User: The target is small ribosomal subunit protein cS23 from Euglena stellata, or possibly one domain of it, and the binder is a nanobody.

Target sequence: MSSFILKFLWLEKSVAVGLDQKIGDRTTPVTEFFFWPQHDAWEEMKNFLEDKSWIDQSEVVILLNQITEVINYWQEKTELQKRDISHLTEKFPNVVFVGFD

Starting nanobody: QVQLQESGGGLVQPGGSLRLSCAASGFTFSSSAMSWVRQAPGEGREWVSGIQIFLGITDYADSVKGRFTIARDNVKNTLYLLMDSLKSDDTAVYYCAKLRFSIIGKDLDSFDSWGQGTQVTVSS

Co-folded model of the target and the binder:
Amino acid sequence: MSSFILKFLWLEKSVAVGLDQKIGDRTTPVTEFFFWPQHDAWEEMKNFLEDKSWIDQSEVVILLNQITEVINYWQEKTELQKRDISHLTEKFPNVVFVGFD
Amino acid sequence: QVQLQESGGGLVQPGGSLRLSCAASGFTFSSSAMSWVRQAPGEGREWVSGIQIFLGITDYADSVKGRFTIARDNVKNTLYLLMDSLKSDDTAVYYCAKLRFSIIGKDLDSFDSWGQGTQVTVSS
């Protein structure tokens, strides 16, 4: 009855990843945001996911593959190209991109 | 502390094959991203191949695609480079390197630990 939702902050100098869990009709943050490249956000999320015995290993692999794809896409962009966010939702339809504050 | 030890280099004829090994310790091998980097005589270091060990995602420099294969053994904490169809241009010292972060990076500044290197010589 629960599912995981990856959410990202897409910034010029960082990309951050957080995990939410949907339980019934409610969505609850499960992690803080982990920031790349100021920290190893990929490893921080892996360590979190593997600490939870109730998270199936096949799901850990799926989530980490998706995180890898988003971070790689972010890294491939120049600083100027990172300002163009117009196609992110179409490119990554299964994740959430959080707006800028 | 991180330790990386390469082995398996040697002298080989053009068209030949070699298998390099890198024994790794002092870090969580199974979560890491690692690479092979080579340095030909009189040249700078050139990224050859990388792997995200947990996911098995690999990448290769254009100069070695189709000829080299990066692999790992999580039980032995060992990284491999299988080199086929070797050319004289492949003559270099080959280094095993650990990335600071867990996703493949090609910039030499991305590596925080290096092995001592193993010599590969391809000569007719």
């Amino acid at each position: 009855m629960s599912s995981f939702i990856l959410k990202f902050l897409w910034l010029e100098k960082s990309v951050a990843v957080g995990l939410d869990q949907k339980i019934g009709d409610r969505t609850t943050p499960v992690t803080e945001f982990f920031f790349w490249p100021q920290h190893d956000a990929w490893e921080e999320m892996k360590n979190f996911l593997e600490d939870k015995s109730w998270i199936d290993q096949s799901e850990v692999v799926i989530l980490l593959n998706q995180i890898t794809e988003v971070i790689n896409y972010w890294q491939e962009k120049t600083e100027l190209q990172k300002r163009d966010i117009s196609h992110l939702t179409e490119k990554f339809p299964n994740v959430v991109f959080v707006g800028f504050d | 502390q991180v330790q990386l030890q390469e082995s398996g280099g040697g002298l080989v004829q053009p068209g030949g094959s070699l298998r390099l090994s890198c024994a790794a310790s002092g870090f969580t091998f199974s979560s890491s991203a690692m690479s092979w980097v080579r340095q030909a005589p009189g040249e700078g270091r050139e990224w050859v191949s990388g792997i995200q060990i947990f996911l098995g995602i690999t990448d290769y420099a254009d100069s070695v695609k189709g000829r080299f294969t990066i692999a790992r053994d999580n039980v032995k904490n060992t990284l491999y480079l299988l080199m086929d169809s070797l050319k004289s241009d492949d003559t270099a010292v080959y280094y095993c390197a650990k990335l600071r972060f867990s996703i493949i990076g090609k910039d030499l500044d991305s590596f925080d630990s290096w092995g001592q290197g193993t010599q590969v010589t391809v000569s007719s």

Where on the target is the site?

Expert: It spans helical residues, including W42, K46, L64, N65, T68 and I71, along with strand residue W36 and the loop from P37 to D40. Numbering is sequential along each chain, without an antibody scheme. All structures and effects on binding described here are computed predictions, not laboratory measurements.

User: What does the first trial, Q52S in CDR2, do?

Expert: It is predicted to impair binding severely. The glutamine rests against target W42, whereas serine leaves the nanobody without a reliable placement. The shorter side chain may be unable to reach the tryptophan. The starting sequence remains the working design.

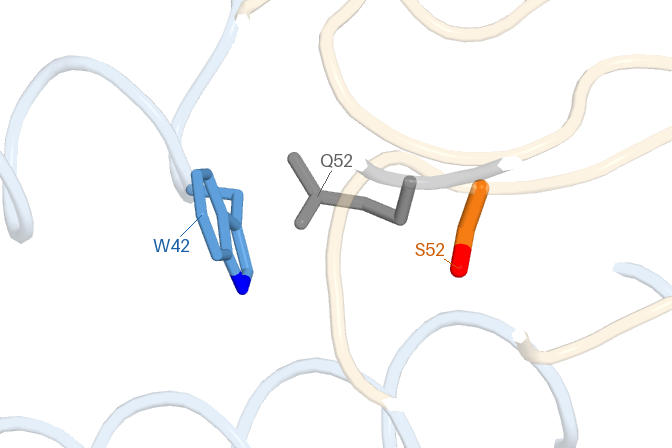
Q52S is shown with target W42, with the old side chain gray, the new one orange and target residues blue. Only one of the repeated predictions is pictured each time, with dashes for its possible hydrogen bonds; the discussion ignores those that don't recur across predictions.

User: And Q52W, a larger residue there?

Expert: This mutation is predicted to be highly damaging. The glutamine's contact with target W42 gives way to an uncertain binding arrangement. Since both smaller and larger replacements fare badly, glutamine's particular shape and polarity may matter.

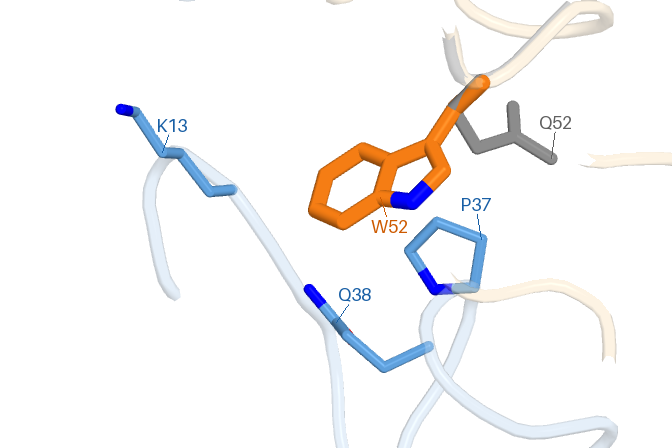
Q52W is shown with target K13, P37 and Q38, the old binder superimposed on the new pose.

User: How does I57R, also in CDR2, fare?

Expert: The modelled interface improves, and I57R enters the working design. Isoleucine only grazes target N65 and T68. Arginine hydrogen-bonds to N65, lies against T68 and forms a salt bridge with target E69. Its length and positive charge appear to suit this polar, acidic stretch of helix.

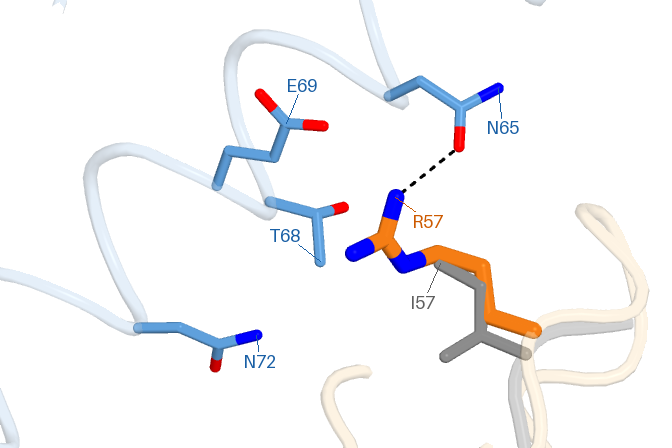
I57R is shown with target N65, T68, E69 and N72.

User: What if that arginine then becomes serine, R57S?

Expert: That is predicted to diminish binding, so arginine stays. Serine keeps none of the contacts with target N65, T68 and E69, and binder F101 also loses touch with target P37. Polarity without reach or charge seems insufficient here.

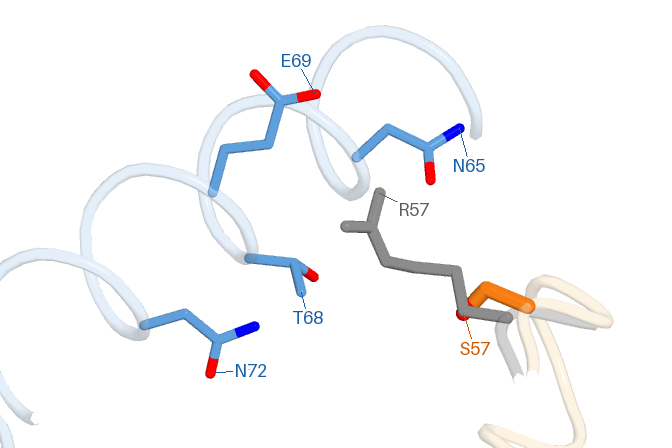
R57S is shown with target N65, T68, E69 and N72.

User: What happens with S31Y in CDR1?

Expert: The modelled interface deteriorates sharply. Like serine, tyrosine touches and hydrogen-bonds to target K46. Elsewhere, binder I104 gains a backbone hydrogen bond to target Q75, while binder L55 loses target V61. These shifts do not explain so large a decline.

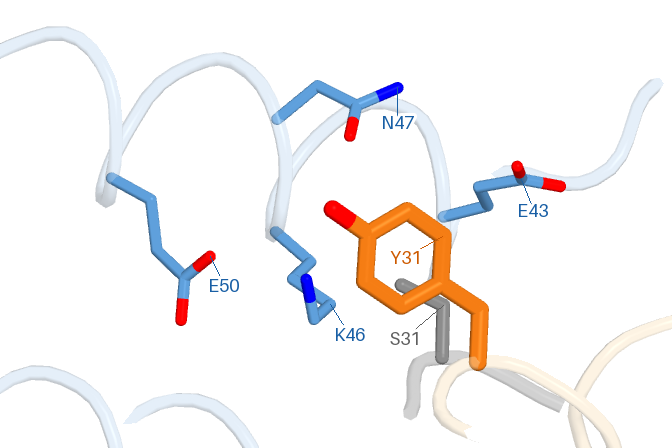
S31Y is shown with target E43, K46, N47 and E50.

User: What about S102R in CDR3?

Expert: It is predicted to be strongly deleterious. Serine touches target W42 and hydrogen-bonds to target D40 through both backbone and side chain. Arginine keeps the W42 contact and backbone bond, but trades the side-chain bond for a salt bridge with target E43. Binder S31 also loses its bond to target K46, and binder F101 its contact with target P37. The new charge pair apparently cannot replace a small, well-placed hydroxyl.

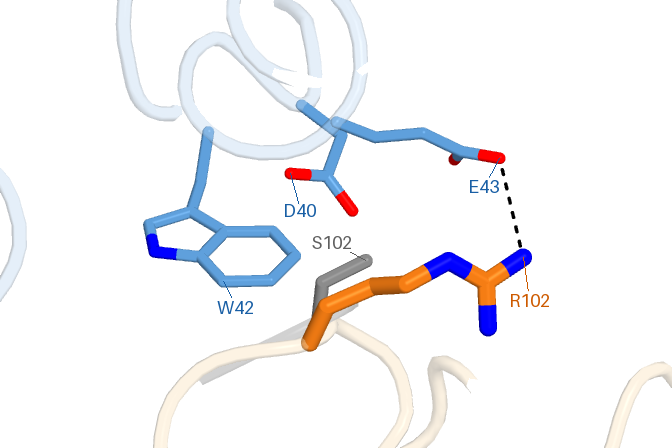
S102R is shown with target D40, W42 and E43.

User: What does L55P do in CDR2?

Expert: It is predicted to diminish binding greatly. Leucine nestles against target W42, V61, L64 and N65, but with proline no dependable pose emerges. Proline has less reach and restricts the backbone, so it may both remove packing and distort the loop.

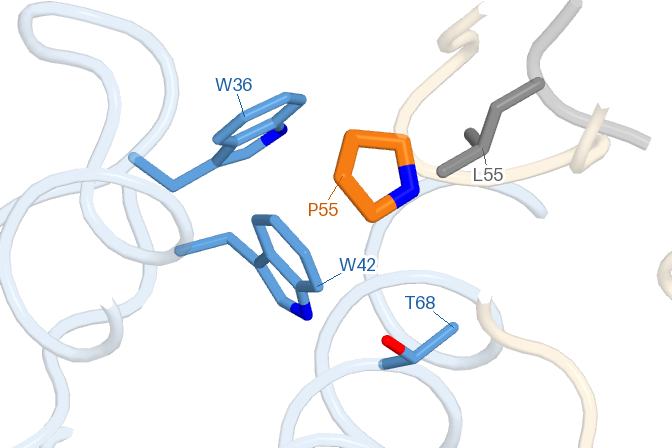
L55P is shown with target W36, W42 and T68, the old binder superimposed on the new pose.

User: And F54Y, next door?

Expert: This is predicted to be neutral, and the working design keeps phenylalanine. Both rings contact target W42, K46 and L64. Tyrosine gives up target V60 and V61 while hydrogen-bonding to target E50 and Q57, and binder S31 loses its bond to K46. The gains and losses plausibly cancel.

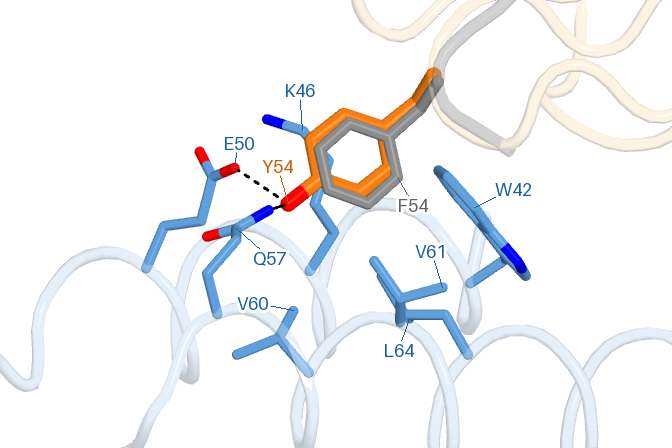
F54Y is shown with target W42, K46, E50, Q57, V60, V61 and L64.

User: How does I103Y in CDR3 turn out?

Expert: It is predicted to be severely damaging. Isoleucine sits among target W36, W42, T68 and I71, while the tyrosine variant cannot be placed with confidence. This largely nonpolar patch may have no room for a long ring with a polar tip.

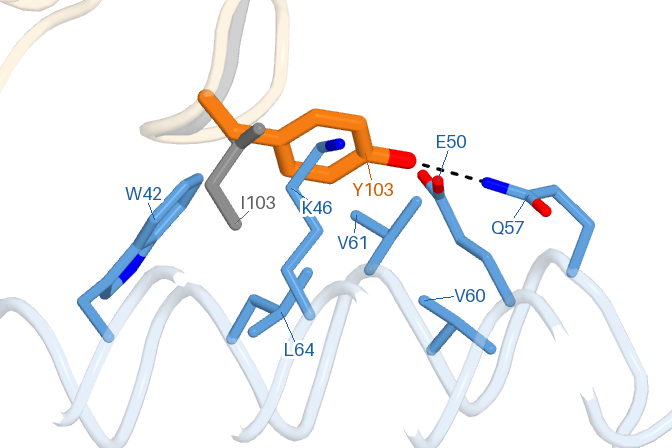
I103Y is shown with target residues including W42, K46 and L64, the old binder superimposed on the new pose.

User: Back in CDR1, what is the effect of S31D?

Expert: It is predicted to impair binding. Aspartate replaces serine's hydrogen bond to target K46 with a salt bridge, but also brings negative charge near target E43 and E50. Repulsion from those neighbours probably outweighs the attraction to the lysine.

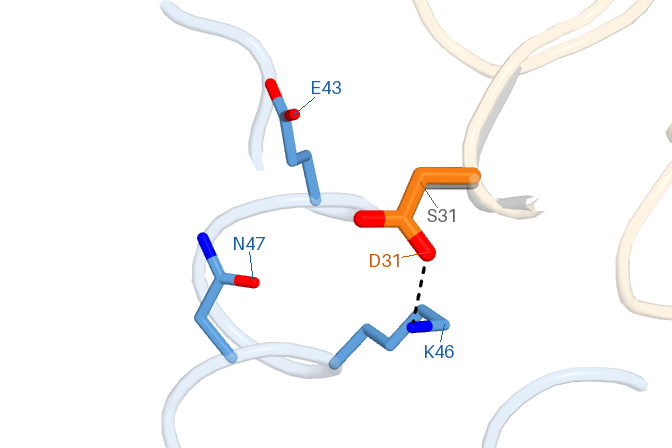
S31D is shown with target E43, K46 and N47.

User: What comes of F54W?

Expert: It is predicted to be tolerated, with no clear gain, so it is not carried forward. Tryptophan retains target W42, K46, V61 and L64 but drops V60. Binder Q52 gains a hydrogen bond to target T68, while binder S31 loses its bond to K46, and binder L55 and I103 lose V61 and T68 respectively. Position 54 seems to accept a range of aromatic rings.

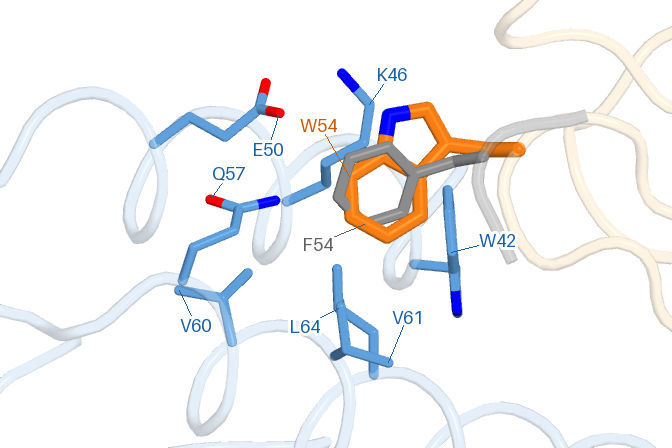
F54W is shown with target residues including W42, K46, V60, V61 and L64.

User: What about F101Y in CDR3?

Expert: The modelled interface deteriorates. Phenylalanine lies against target W36, P37 and D40. Tyrosine keeps W36 and D40 and hydrogen-bonds to the P37 backbone, but binder R57 loses its salt bridge with target E69, which may cost more than the new bond provides.

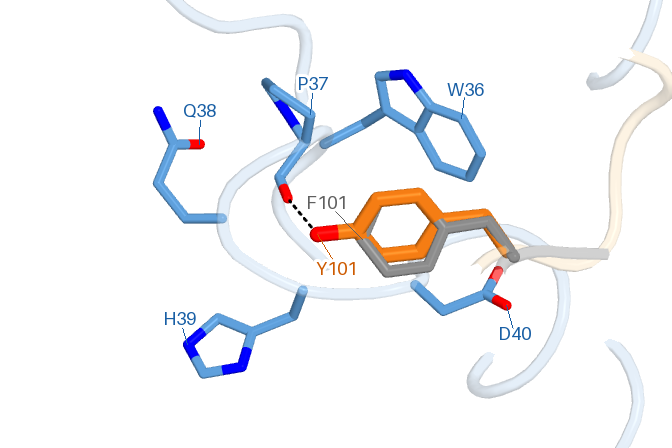
F101Y is shown with target W36, P37, Q38, H39 and D40.

User: And F101I?

Expert: It is predicted to be deleterious, though with some doubt. Isoleucine still meets target W36 and D40 but not P37, perhaps because it is shorter. Binder S31 picks up a contact with target E43, while binder L55 loses target V61. Phenylalanine stays.

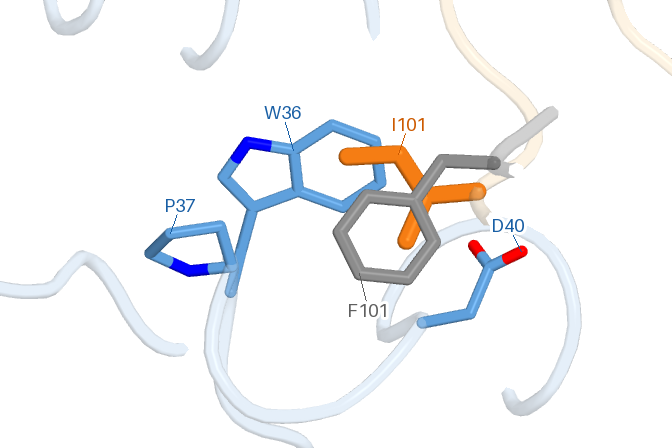
F101I is shown with target W36, P37 and D40.

User: And F101R?

Expert: This mutation is predicted to boost binding, and it joins I57R in the working design. Arginine preserves the contacts with target W36 and D40, adds H39, and hydrogen-bonds to the backbone of P37 and Q38. Its guanidinium group can donate to several carbonyl oxygens at once, which probably suits this target loop better than a ring does.

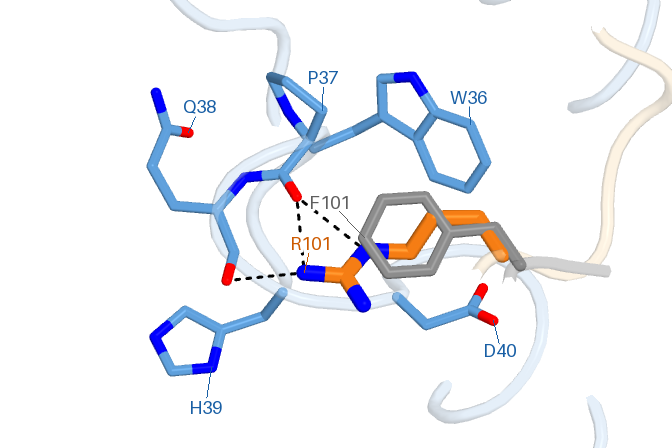
F101R is shown with target W36, P37, Q38, H39 and D40.

User: What does I103L do?

Expert: It is predicted to be slightly beneficial and is carried into the working design. Leucine touches the same target residues as isoleucine, W36, W42, T68 and I71, while binder L55 loses target V61. The contacts do not explain the small gain, though leucine's different branching may fit more comfortably.

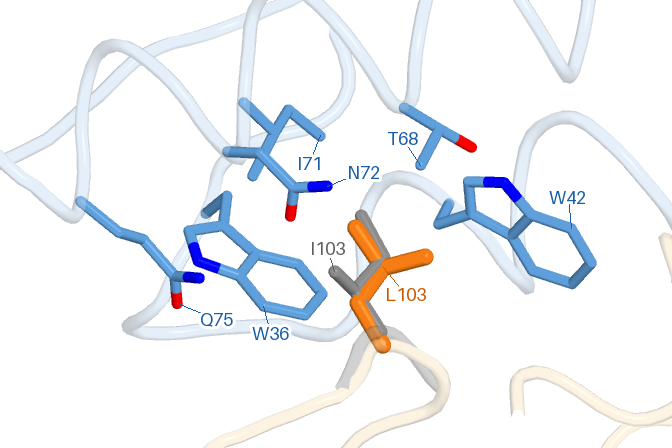
I103L is shown with target W36, W42, T68, I71, N72 and Q75.

User: From there, how does L103F fare?

Expert: The modelled interface deteriorates greatly. Phenylalanine keeps leucine's partners and adds target N72, and binder F54 and L55 gain target V60 and V61 respectively. However, binder R101 loses target H39 and its bond to the Q38 backbone. The ring may push CDR3 out of position, so touching more residues need not mean a better fit.

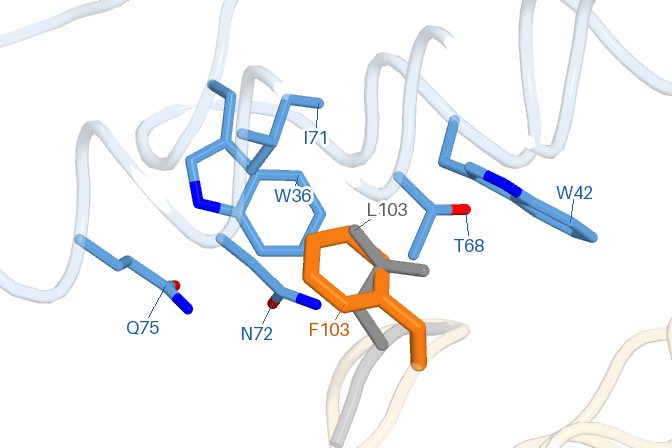
L103F is shown with target W36, W42, T68, I71, N72 and Q75.

User: What about I104Y, one step along CDR3?

Expert: It is predicted to diminish binding. Isoleucine just brushes target Q75, and tyrosine finds no consistent partner. The salt bridge between binder R57 and target E69 also disappears, suggesting an indirect cost.

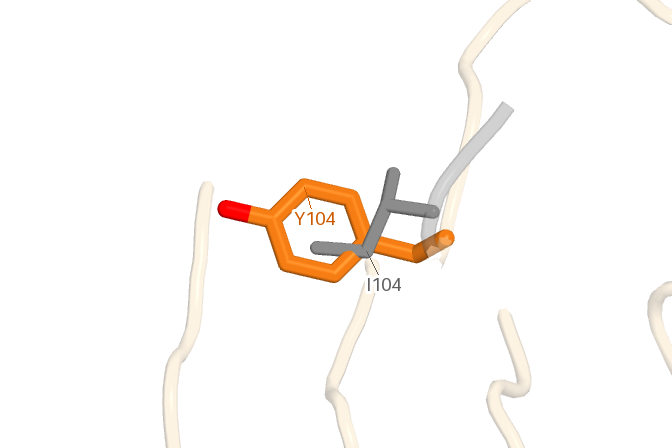
I104Y is shown with no target residue near enough to be drawn.

User: What happens with L103W?

Expert: It is predicted to impair binding drastically. Leucine's fit against target W36, W42, T68 and I71 is replaced by an unreliable pose. As with tyrosine and phenylalanine, the likely problem is a rigid ring too bulky for the space.

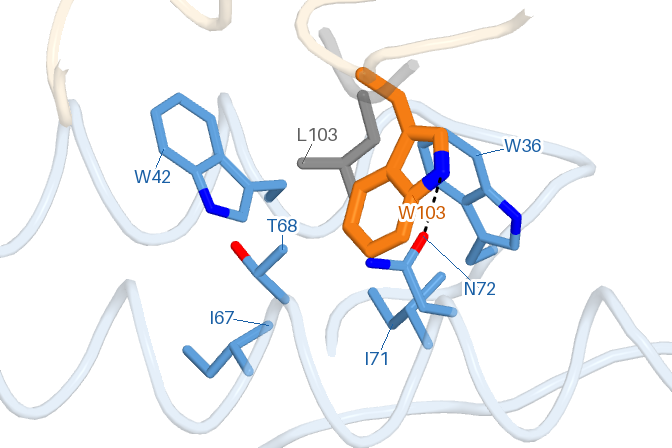
L103W is shown with target W36, W42, I67, T68, I71 and N72.

User: How does Q52W behave in the present working design?

Expert: It is again predicted to be highly damaging. Glutamine still leans on target W42, and tryptophan again leaves the nanobody's placement uncertain. The mutations adopted in between do not appear to make room for it.

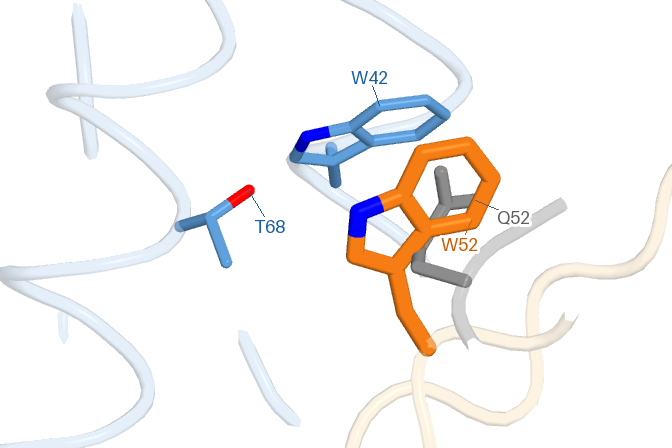
Q52W is shown with target W42 and T68.

User: Which design comes out best overall?

Expert: It is I57R+F101R+I103L, whose modelled interface is confidently predicted and improves greatly on the start.

Final nanobody: QVQLQESGGGLVQPGGSLRLSCAASGFTFSSSAMSWVRQAPGEGREWVSGIQIFLGRTDYADSVKGRFTIARDNVKNTLYLLMDSLKSDDTAVYYCAKLRRSLIGKDLDSFDSWGQGTQVTVSS

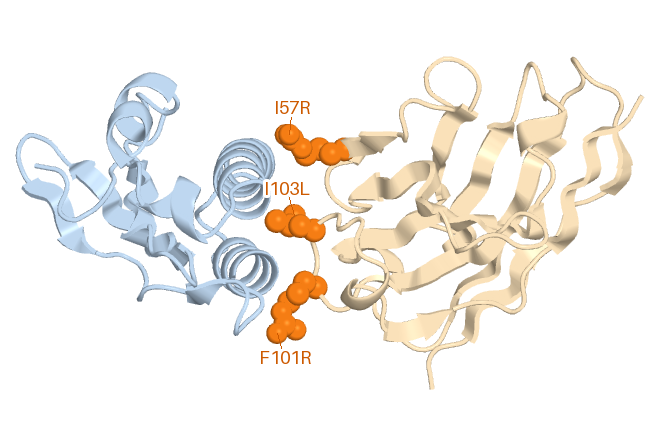
The whole final complex is shown with the target pale blue, the binder pale orange and the side chains that differ from the start as orange spheres.

User: What does this target want from a binder?

Expert: The predictions favor close packing around target W42, supplied by binder positions 52, 54, 55, 102 and 103. They favor glutamine at 52, an aromatic ring at 54, leucine at 55, and a branched aliphatic residue at 103, with leucine slightly ahead of isoleucine.

Around that core, they favor well-placed polar groups: binder R57 reaching target N65 and E69, binder R101 bonding to the backbone of target P37 and Q38, and small serines at binder 102 and 31 bonding to target D40 and K46 respectively.

In the binder, they disfavor aromatics at 103, serine or tryptophan at 52, proline at 55, serine at 57, arginine at 102, tyrosine at 31, 101 or 104, and probably isoleucine at 101. Aspartate at 31 also fares worse, suggesting that a new salt bridge should be judged together with the charges around it.